Biochemist: This site on precorrin-2 dehydrogenase from Bacillota mixes acidic side chains with an arginine, a tryptophan and exposed loop backbone. How does an 83-residue minibinder cover the greasy parts while satisfying the polar ones?

The target is: MRFPMFVELEGKRVVVAGAGTIGTRRIRVLAEFGASVLVVAPEISDEVRSLWQAGKIQCELRPVEKQDMEPAYLVVAAADKREINHQVYEWCSEAGILVNVADKKEECSFYFPGIAKKGSLVAGICAGGENHRLARQAAEEIRELWKEKAGV

The starting binder is: MRFLILIRTKKGGIRGYEVKAEKLLEALEKAEKFSKEHKREVSLGYVSESGKLVSFSIDYNLEFVRKYGLEELIRMLIEEAER

Predicted starting complex, target first:
Amino acid sequence: MRFPMFVELEGKRVVVAGAGTIGTRRIRVLAEFGASVLVVAPEISDEVRSLWQAGKIQCELRPVEKQDMEPAYLVVAAADKREINHQVYEWCSEAGILVNVADKKEECSFYFPGIAKKGSLVAGICAGGENHRLARQAAEEIRELWKEKAGV
Amino acid sequence: MRFLILIRTKKGGIRGYEVKAEKLLEALEKAEKFSKEHKREVSLGYVSESGKLVSFSIDYNLEFVRKYGLEELIRMLIEEAER
């Protein structure tokens, strides 16, 4: 079971390998928390392109390479091929870099949570690193609860 | 200068291919050639010194440069970016 903690991402280099559906959501969250995000993927979504055009992230439109891992504070492996995600895991393990691997919880140094925010309150929710839909639904329930309680 | 040919995939995503070019007109001409050879609509992208992406329409920009010159295109693109 992973220990929950809050870390400062502002100005920290985070590399995201992959920009499909899962990768895009994680890129958006990392950028919202102030990370210096580099996306490395052969193909990106419209949302990732929009973030790039707005200057909120940087992108390299190519396959991820070993050199991309250093000097990252964190890495997210969210490519659509198992083999690529495993390779990123191996590179991060070799370099001692914390990695989240979207398609294999056993390779994760950390889990990517569902997030609820209200003022200074932040909640991060994980369902054992497996059921991201359940974690997102729980975060939404918390957001709704906080709306109802904020006036009290 | 970093130029990219940007294409839309069948899934609706975006891929990029690096273009070796010293000036914008050369990059636009290479992107047009790529588009015709592969029978694909493309955009030319420029990655600024700050890492920000700027995109161009291939057909519009080539026609404009042939008619009005490169200096006028650059002036218009700067004005559009400042709006």

Structural biologist: Every structure and outcome here is a computed prediction, not a laboratory measurement. Initially, binder Arg2, Arg8 and Arg15 form salt bridges with target Glu60, Asp46 and Glu43, respectively. Binder Ile14 pairs backbones with target Ile44, while binder Leu4 and Leu53 lie against target Trp52. Each round is compared with the parent, the best design so far.

Biochemist: If we change binder arginine 15 to glutamate, does predicted binding get stronger?

Structural biologist: No, it is predicted to weaken sharply. Arg15 rests against target Pro42 and Glu43, pairing with the latter's charge, whereas the variant has no reliable placement. Putting one carboxylate beside another probably turns attraction into repulsion. The parent stays.

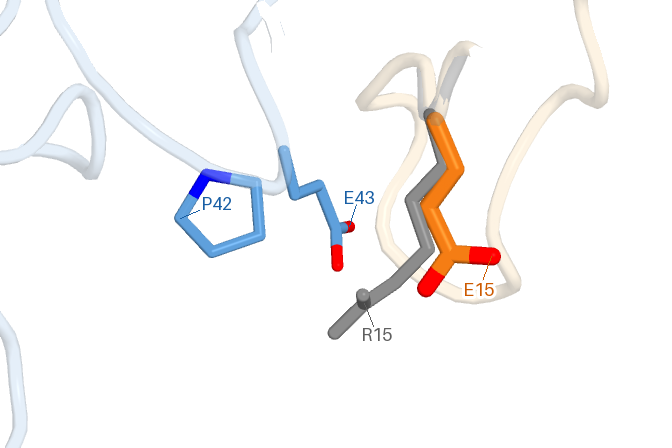
Arginine 15 to glutamate, overlaid on the parent's pose near target Pro42 and Glu43, with the old side chain gray, the new orange and target residues blue. Each close-up shows one of several predicted models, with close polar atoms joined by dashes; a bond that most other predictions lack is treated as absent in the text.

Biochemist: Does lysine 52 to methionine make the modelled association less stable?

Structural biologist: No, predicted stability is about the same, so lysine stays. Lys52 lies against target Gln53, Ala54 and Gly55, while methionine only grazes that area. New contacts, binder Val47 with target Trp52 and binder Ser55 with target Gln53, may compensate.

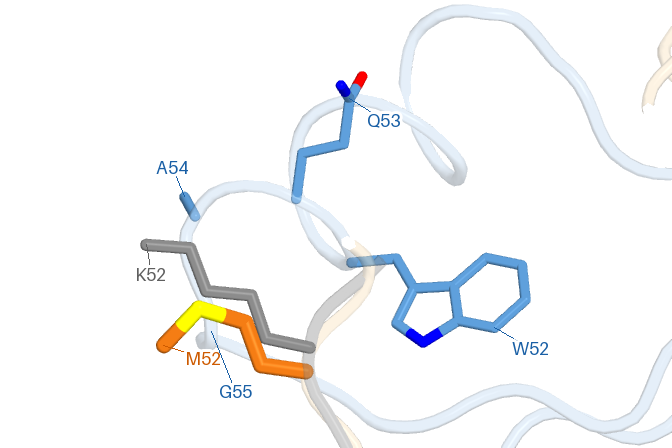
Lysine 52 to methionine, beside target Trp52, Gln53, Ala54 and Gly55.

Biochemist: Is combining threonine 9 to serine, serine 50 to tyrosine and leucine 53 to asparagine an upgrade?

Structural biologist: No, a large predicted downgrade, and it is discarded. In the parent, Thr9 hydrogen-bonds to target Glu43, Ser50 brushes target Gln58, and Leu53 covers target Trp52 and Gln53. The variant cannot be placed confidently. Polar asparagine may suit the tryptophan poorly, but the blame cannot be divided.

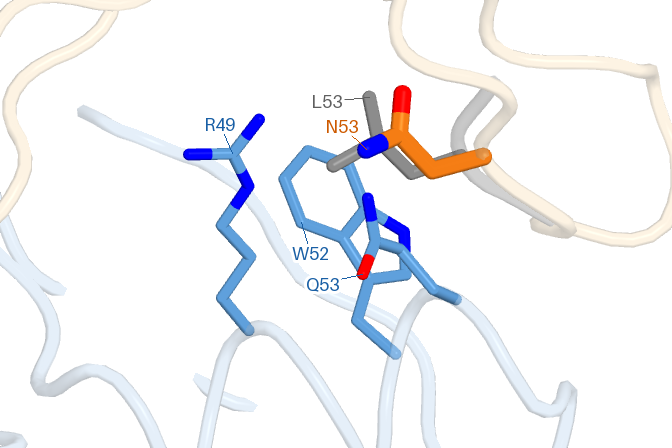
Leucine 53 to asparagine, with target Arg49, Trp52 and Gln53.

Biochemist: Is leucine 6 to isoleucine tolerated without loss of predicted affinity?

Structural biologist: Yes, with computed affinity essentially unchanged, though it is not adopted. This first-strand position loses a glancing touch with target Leu61. Binder Ile14 gains packing against target Ile44, while binder Ser55 loses its hydrogen bond to target Arg49, perhaps an even trade.

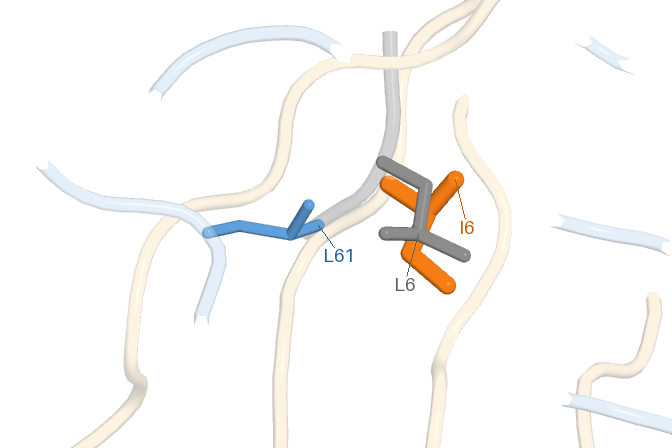
Leucine 6 to isoleucine, near target Leu61.

Biochemist: Is glycine 16 to glutamine expected to make the binder stickier?

Structural biologist: No, it is predicted to be far less sticky, so glycine stays. Gly16, on the second strand, just reaches target Pro42 and Leu61. With glutamine no dependable binding arrangement emerges, suggesting too little room for that side chain.

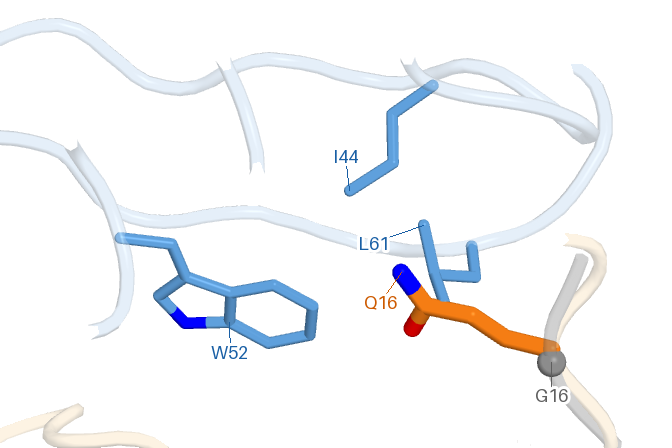
Glycine 16 to glutamine, overlaid on the parent's pose with target Ile44, Trp52 and Leu61.

Biochemist: Is it true that arginine 8 to lysine, lysine 33 to arginine and phenylalanine 56 to arginine together leave predicted binding unaffected?

Structural biologist: No, predicted binding rises, and this becomes the parent. Arg8 bridges to target Asp46 but sits near the positive target Arg49; Lys8 steadily contacts neither, possibly easing repulsion. Binder Arg33, in a helix, has no lasting contact, and binder Arg56 skims target Gln53. Binder Val47 gains target Trp52, and binder Ser55 switches its hydrogen bond from target Arg49 to Gln53, which binder Lys52 releases. No single replacement can claim the credit.

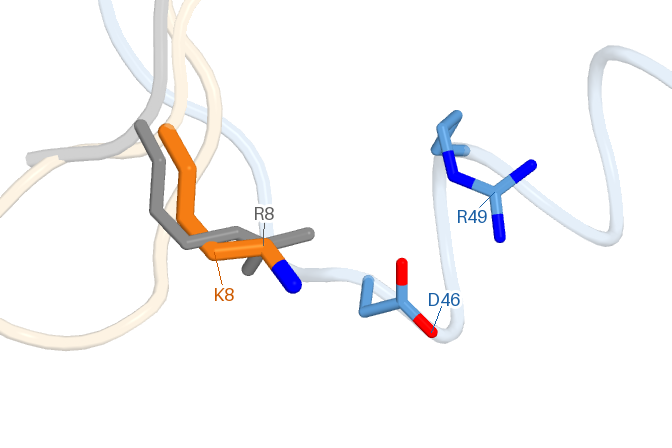
Arginine 8 to lysine, with target Asp46 and Arg49.

Biochemist: If the binder carries arginine 2 to lysine, isoleucine 14 to aspartate and lysine 52 to alanine, does modelled binding strengthen?

Structural biologist: No, it is predicted to weaken greatly, and the parent stands. Lys2 keeps the bridge to target Glu60, while Ala52 loses packing against target Gly55. Asp14 retains the backbone pairing and bridges to target Arg49, but approaches the negative target Asp46. Binder Lys8 also pairs with that aspartate and nears that arginine. Repulsion and the cost of stripping water from charges may outweigh the new bridges.

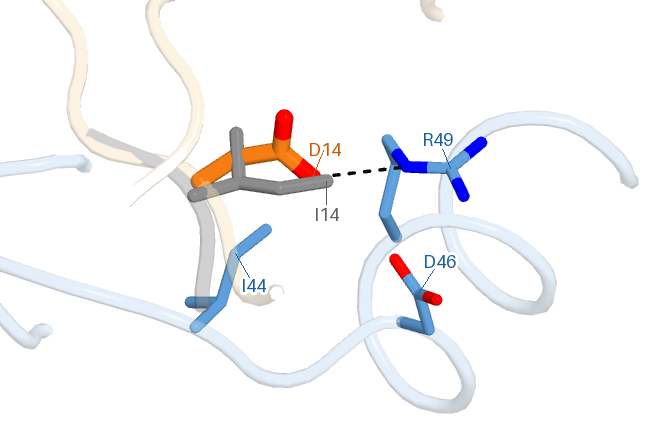
Isoleucine 14 to aspartate, with target Ile44, Asp46 and Arg49.

Biochemist: Does changing arginine 2, arginine 15 and leucine 53 all to tyrosine make the modelled association less stable?

Structural biologist: Yes, much less stable in the prediction, so none is kept. Tyrosine cannot reproduce the salt bridges to target Glu60 and Glu43, and may crowd target Trp52 where leucine fits. Without a trustworthy bound structure, these remain guesses.

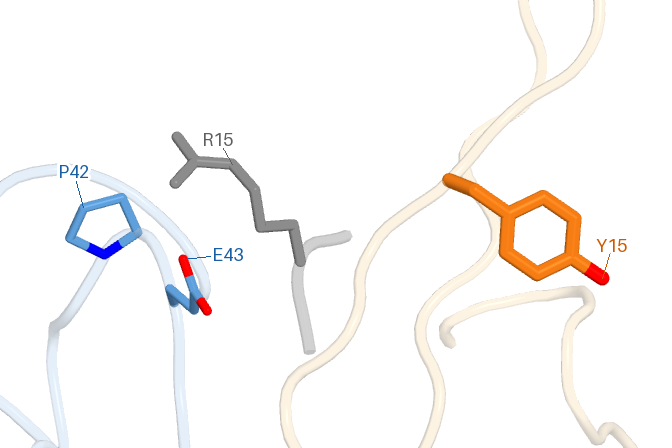
Arginine 15 to tyrosine, overlaid on the parent's pose near target Pro42 and Glu43.

Biochemist: Is phenylalanine 64 to tyrosine an upgrade?

Structural biologist: No, more of a predicted sidegrade, and the parent remains. Neither ring, in the binder's second helix, steadily contacts the target, so the added hydroxyl presumably has nothing to offer it.

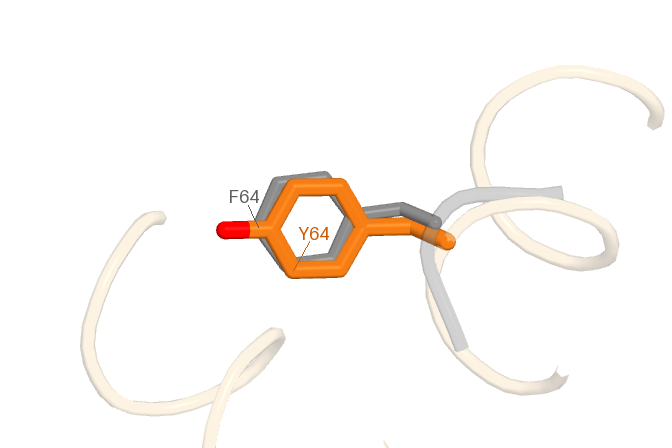
Phenylalanine 64 to tyrosine, with no target residue close enough to draw.

Biochemist: Is glycine 13 to phenylalanine tolerated without loss of computed affinity?

Structural biologist: Yes, predicted affinity even improves, making this the new parent. Gly13, on the second strand, only brushes target Glu43 and Ile44. Phenylalanine lies across both, plus target Gly20 and Ser45. Covering these loops with a broad ring apparently outweighs binder Thr9 losing its hydrogen bond and packing with target Glu43.

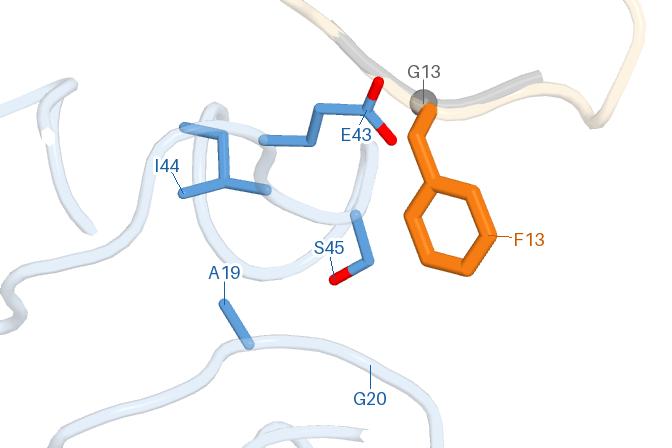
Glycine 13 to phenylalanine, with target Ala19, Gly20, Glu43, Ile44 and Ser45.

Biochemist: Is phenylalanine 13 to valine expected to make the binder stickier?

Structural biologist: No, it is predicted to be less sticky, so phenylalanine stays. Valine keeps only the packing against target Glu43. Being hydrophobic seems insufficient without the ring's reach.

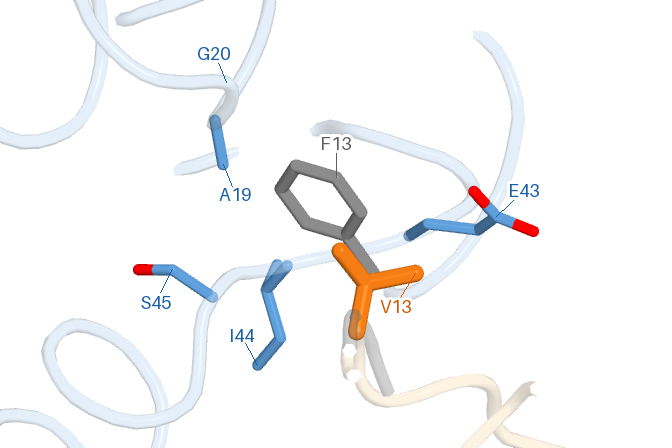
Phenylalanine 13 to valine, with target Ala19, Gly20, Glu43, Ile44 and Ser45.

Biochemist: Do lysine 8 to arginine, phenylalanine 13 to histidine and arginine 15 to tyrosine leave modelled binding unaffected?

Structural biologist: No, predicted binding drops steeply, and the set is dropped. No convincing complex emerges. Position 8, lightly touching target Asp46 in the parent, regains arginine, the loop-covering ring becomes more polar, and the bridge to target Glu43 is forfeited. Losing Arg15 again is suspicious, though not isolated here.

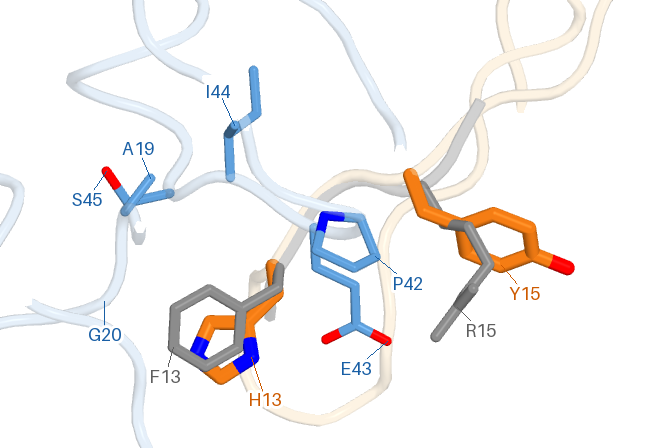
Phenylalanine 13 to histidine and arginine 15 to tyrosine, overlaid on the parent's pose near target Gly20 and Pro42 through Ser45.

Biochemist: With threonine 9 to asparagine, does predicted binding get stronger?

Structural biologist: No, it is predicted to weaken, so threonine stays. Thr9 now scarcely meets target Glu43. Asparagine hydrogen-bonds to that glutamate, but binder Phe13 stops packing against it. The new bond may be worth less than the lost packing.

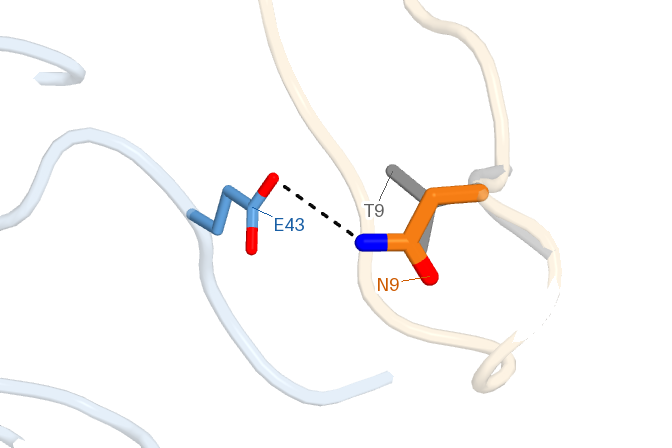
Threonine 9 to asparagine, beside target Glu43.

Biochemist: Do phenylalanine 13 to serine, isoleucine 14 to histidine and leucine 53 to valine destabilize the modelled association?

Structural biologist: No, predicted stability is about the same, and the parent is retained. Ser13 covers less than the ring but hydrogen-bonds to target Glu43. His14 keeps the backbone pairing and adds hydrogen bonds to target Asp46 and Arg49, while Val53 still meets target Trp52 and Gln53. Binder Leu6 also gains packing with target Arg49, and binder Lys8 a bridge to target Asp46. Together these gains plausibly offset the missing ring.

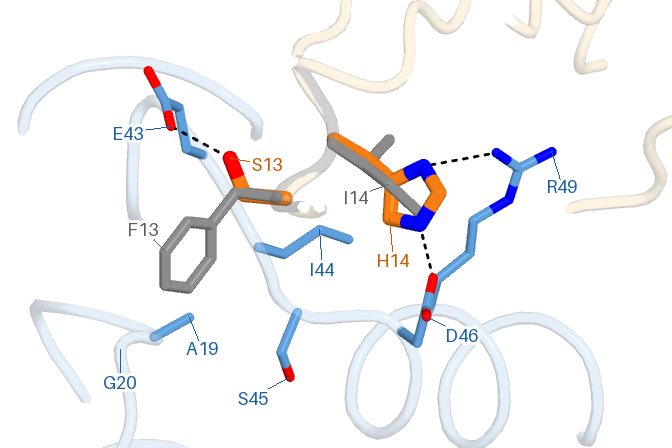
Isoleucine 14 to histidine and phenylalanine 13 to serine, near target Gly20, Glu43 through Asp46, and Arg49.

Biochemist: Is leucine 6 to alanine an upgrade?

Structural biologist: No, a predicted downgrade, so leucine stays. The faint contact with target Leu61 disappears, as does binder Ser55's hydrogen bond to target Gln53. Since isoleucine loses that faint contact harmlessly, bulk here may matter for supporting the binder's own sheet.

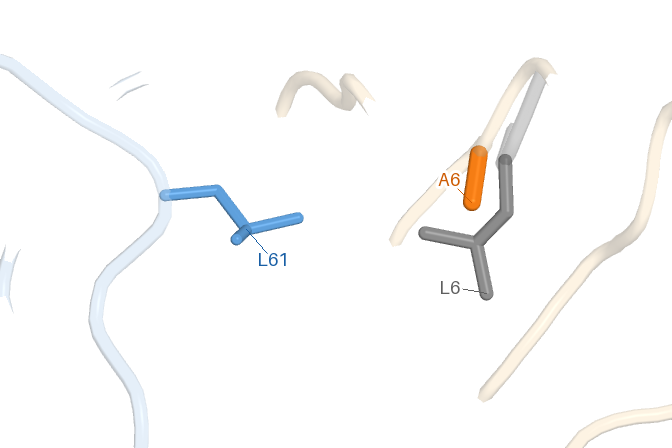
Leucine 6 to alanine, near target Leu61.

Biochemist: Are threonine 9 to histidine, leucine 53 to phenylalanine and serine 55 to leucine tolerated without loss of predicted affinity?

Structural biologist: No, much computed affinity is lost, and the parent holds. His9 has no steady contact, Phe53 keeps leucine's partners, and Leu55 trades the hydrogen bond to target Gln53 for packing there and against target Arg49. Binder Gly51 shifts its backbone hydrogen bond from target Trp52 to Gln58, which binder Ser50 releases. Binder Phe13 loses target Ile44, although binder Lys8 gains target Asp46. The combined bulk may push the interface out of position.

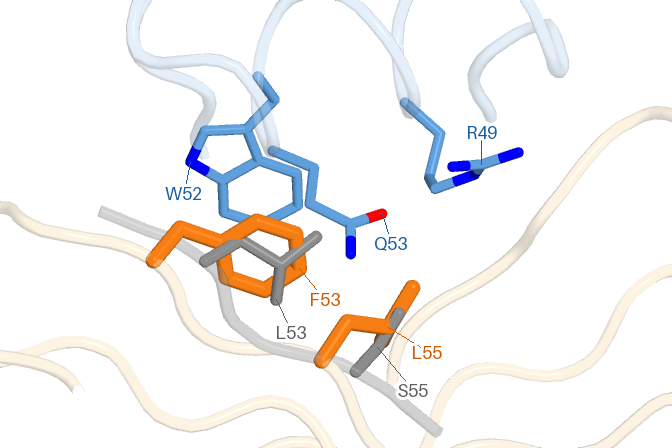
Leucine 53 to phenylalanine and serine 55 to leucine, with target Arg49, Trp52 and Gln53.

Biochemist: Is asparagine 61 to alanine expected to make the binder stickier?

Structural biologist: No, predicted binding is essentially unchanged, and asparagine stays. Neither side chain, in the binder's second helix, engages the target steadily, which probably explains the indifference.

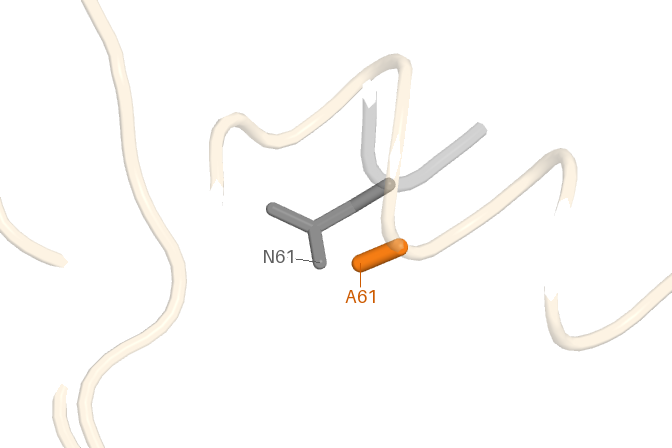
Asparagine 61 to alanine, with no target residue near enough to show.

Biochemist: Which design comes out best?

Structural biologist: The one carrying arginine 8 to lysine, glycine 13 to phenylalanine, lysine 33 to arginine and phenylalanine 56 to arginine. It is predicted to be far better than the start, with a confidently modelled interface.

Its sequence is: MRFLILIKTKKGFIRGYEVKAEKLLEALEKAERFSKEHKREVSLGYVSESGKLVSRSIDYNLEFVRKYGLEELIRMLIEEAER

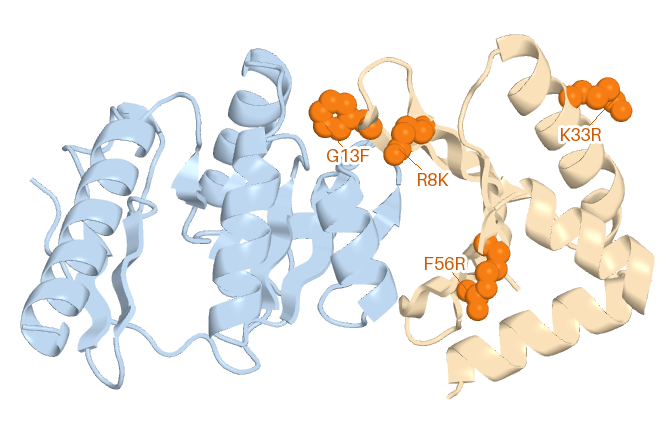
The final complex, with the target pale blue, the binder pale orange and side chains differing from the start as orange spheres.

Biochemist: So what does this target want from a binder?

Structural biologist: The predictions favor a strand fitted against the target's loop: a broad ring at binder position 13, backbone pairing from 14 to target Ile44, Arg15 against target Glu43, and glycine at 16. A combination including Ser13 and His14 does about as well. Around target Trp52 and Gln53, they favor modest aliphatic side chains at binder 47 and 53, with hydrogen bonds from binder Ser55 and the Gly51 backbone. Binder Arg2 pairs with target Glu60, and binder Ser50's backbone with target Gln58, though neither is tested alone.

They disfavor an acid at binder 15, glutamine at 16, valine at 13, asparagine at 9 and shrinking Leu6. Less certainly, because the evidence comes from combined replacements, they also argue against an acid at 14 and extra bulk at 53 and 55.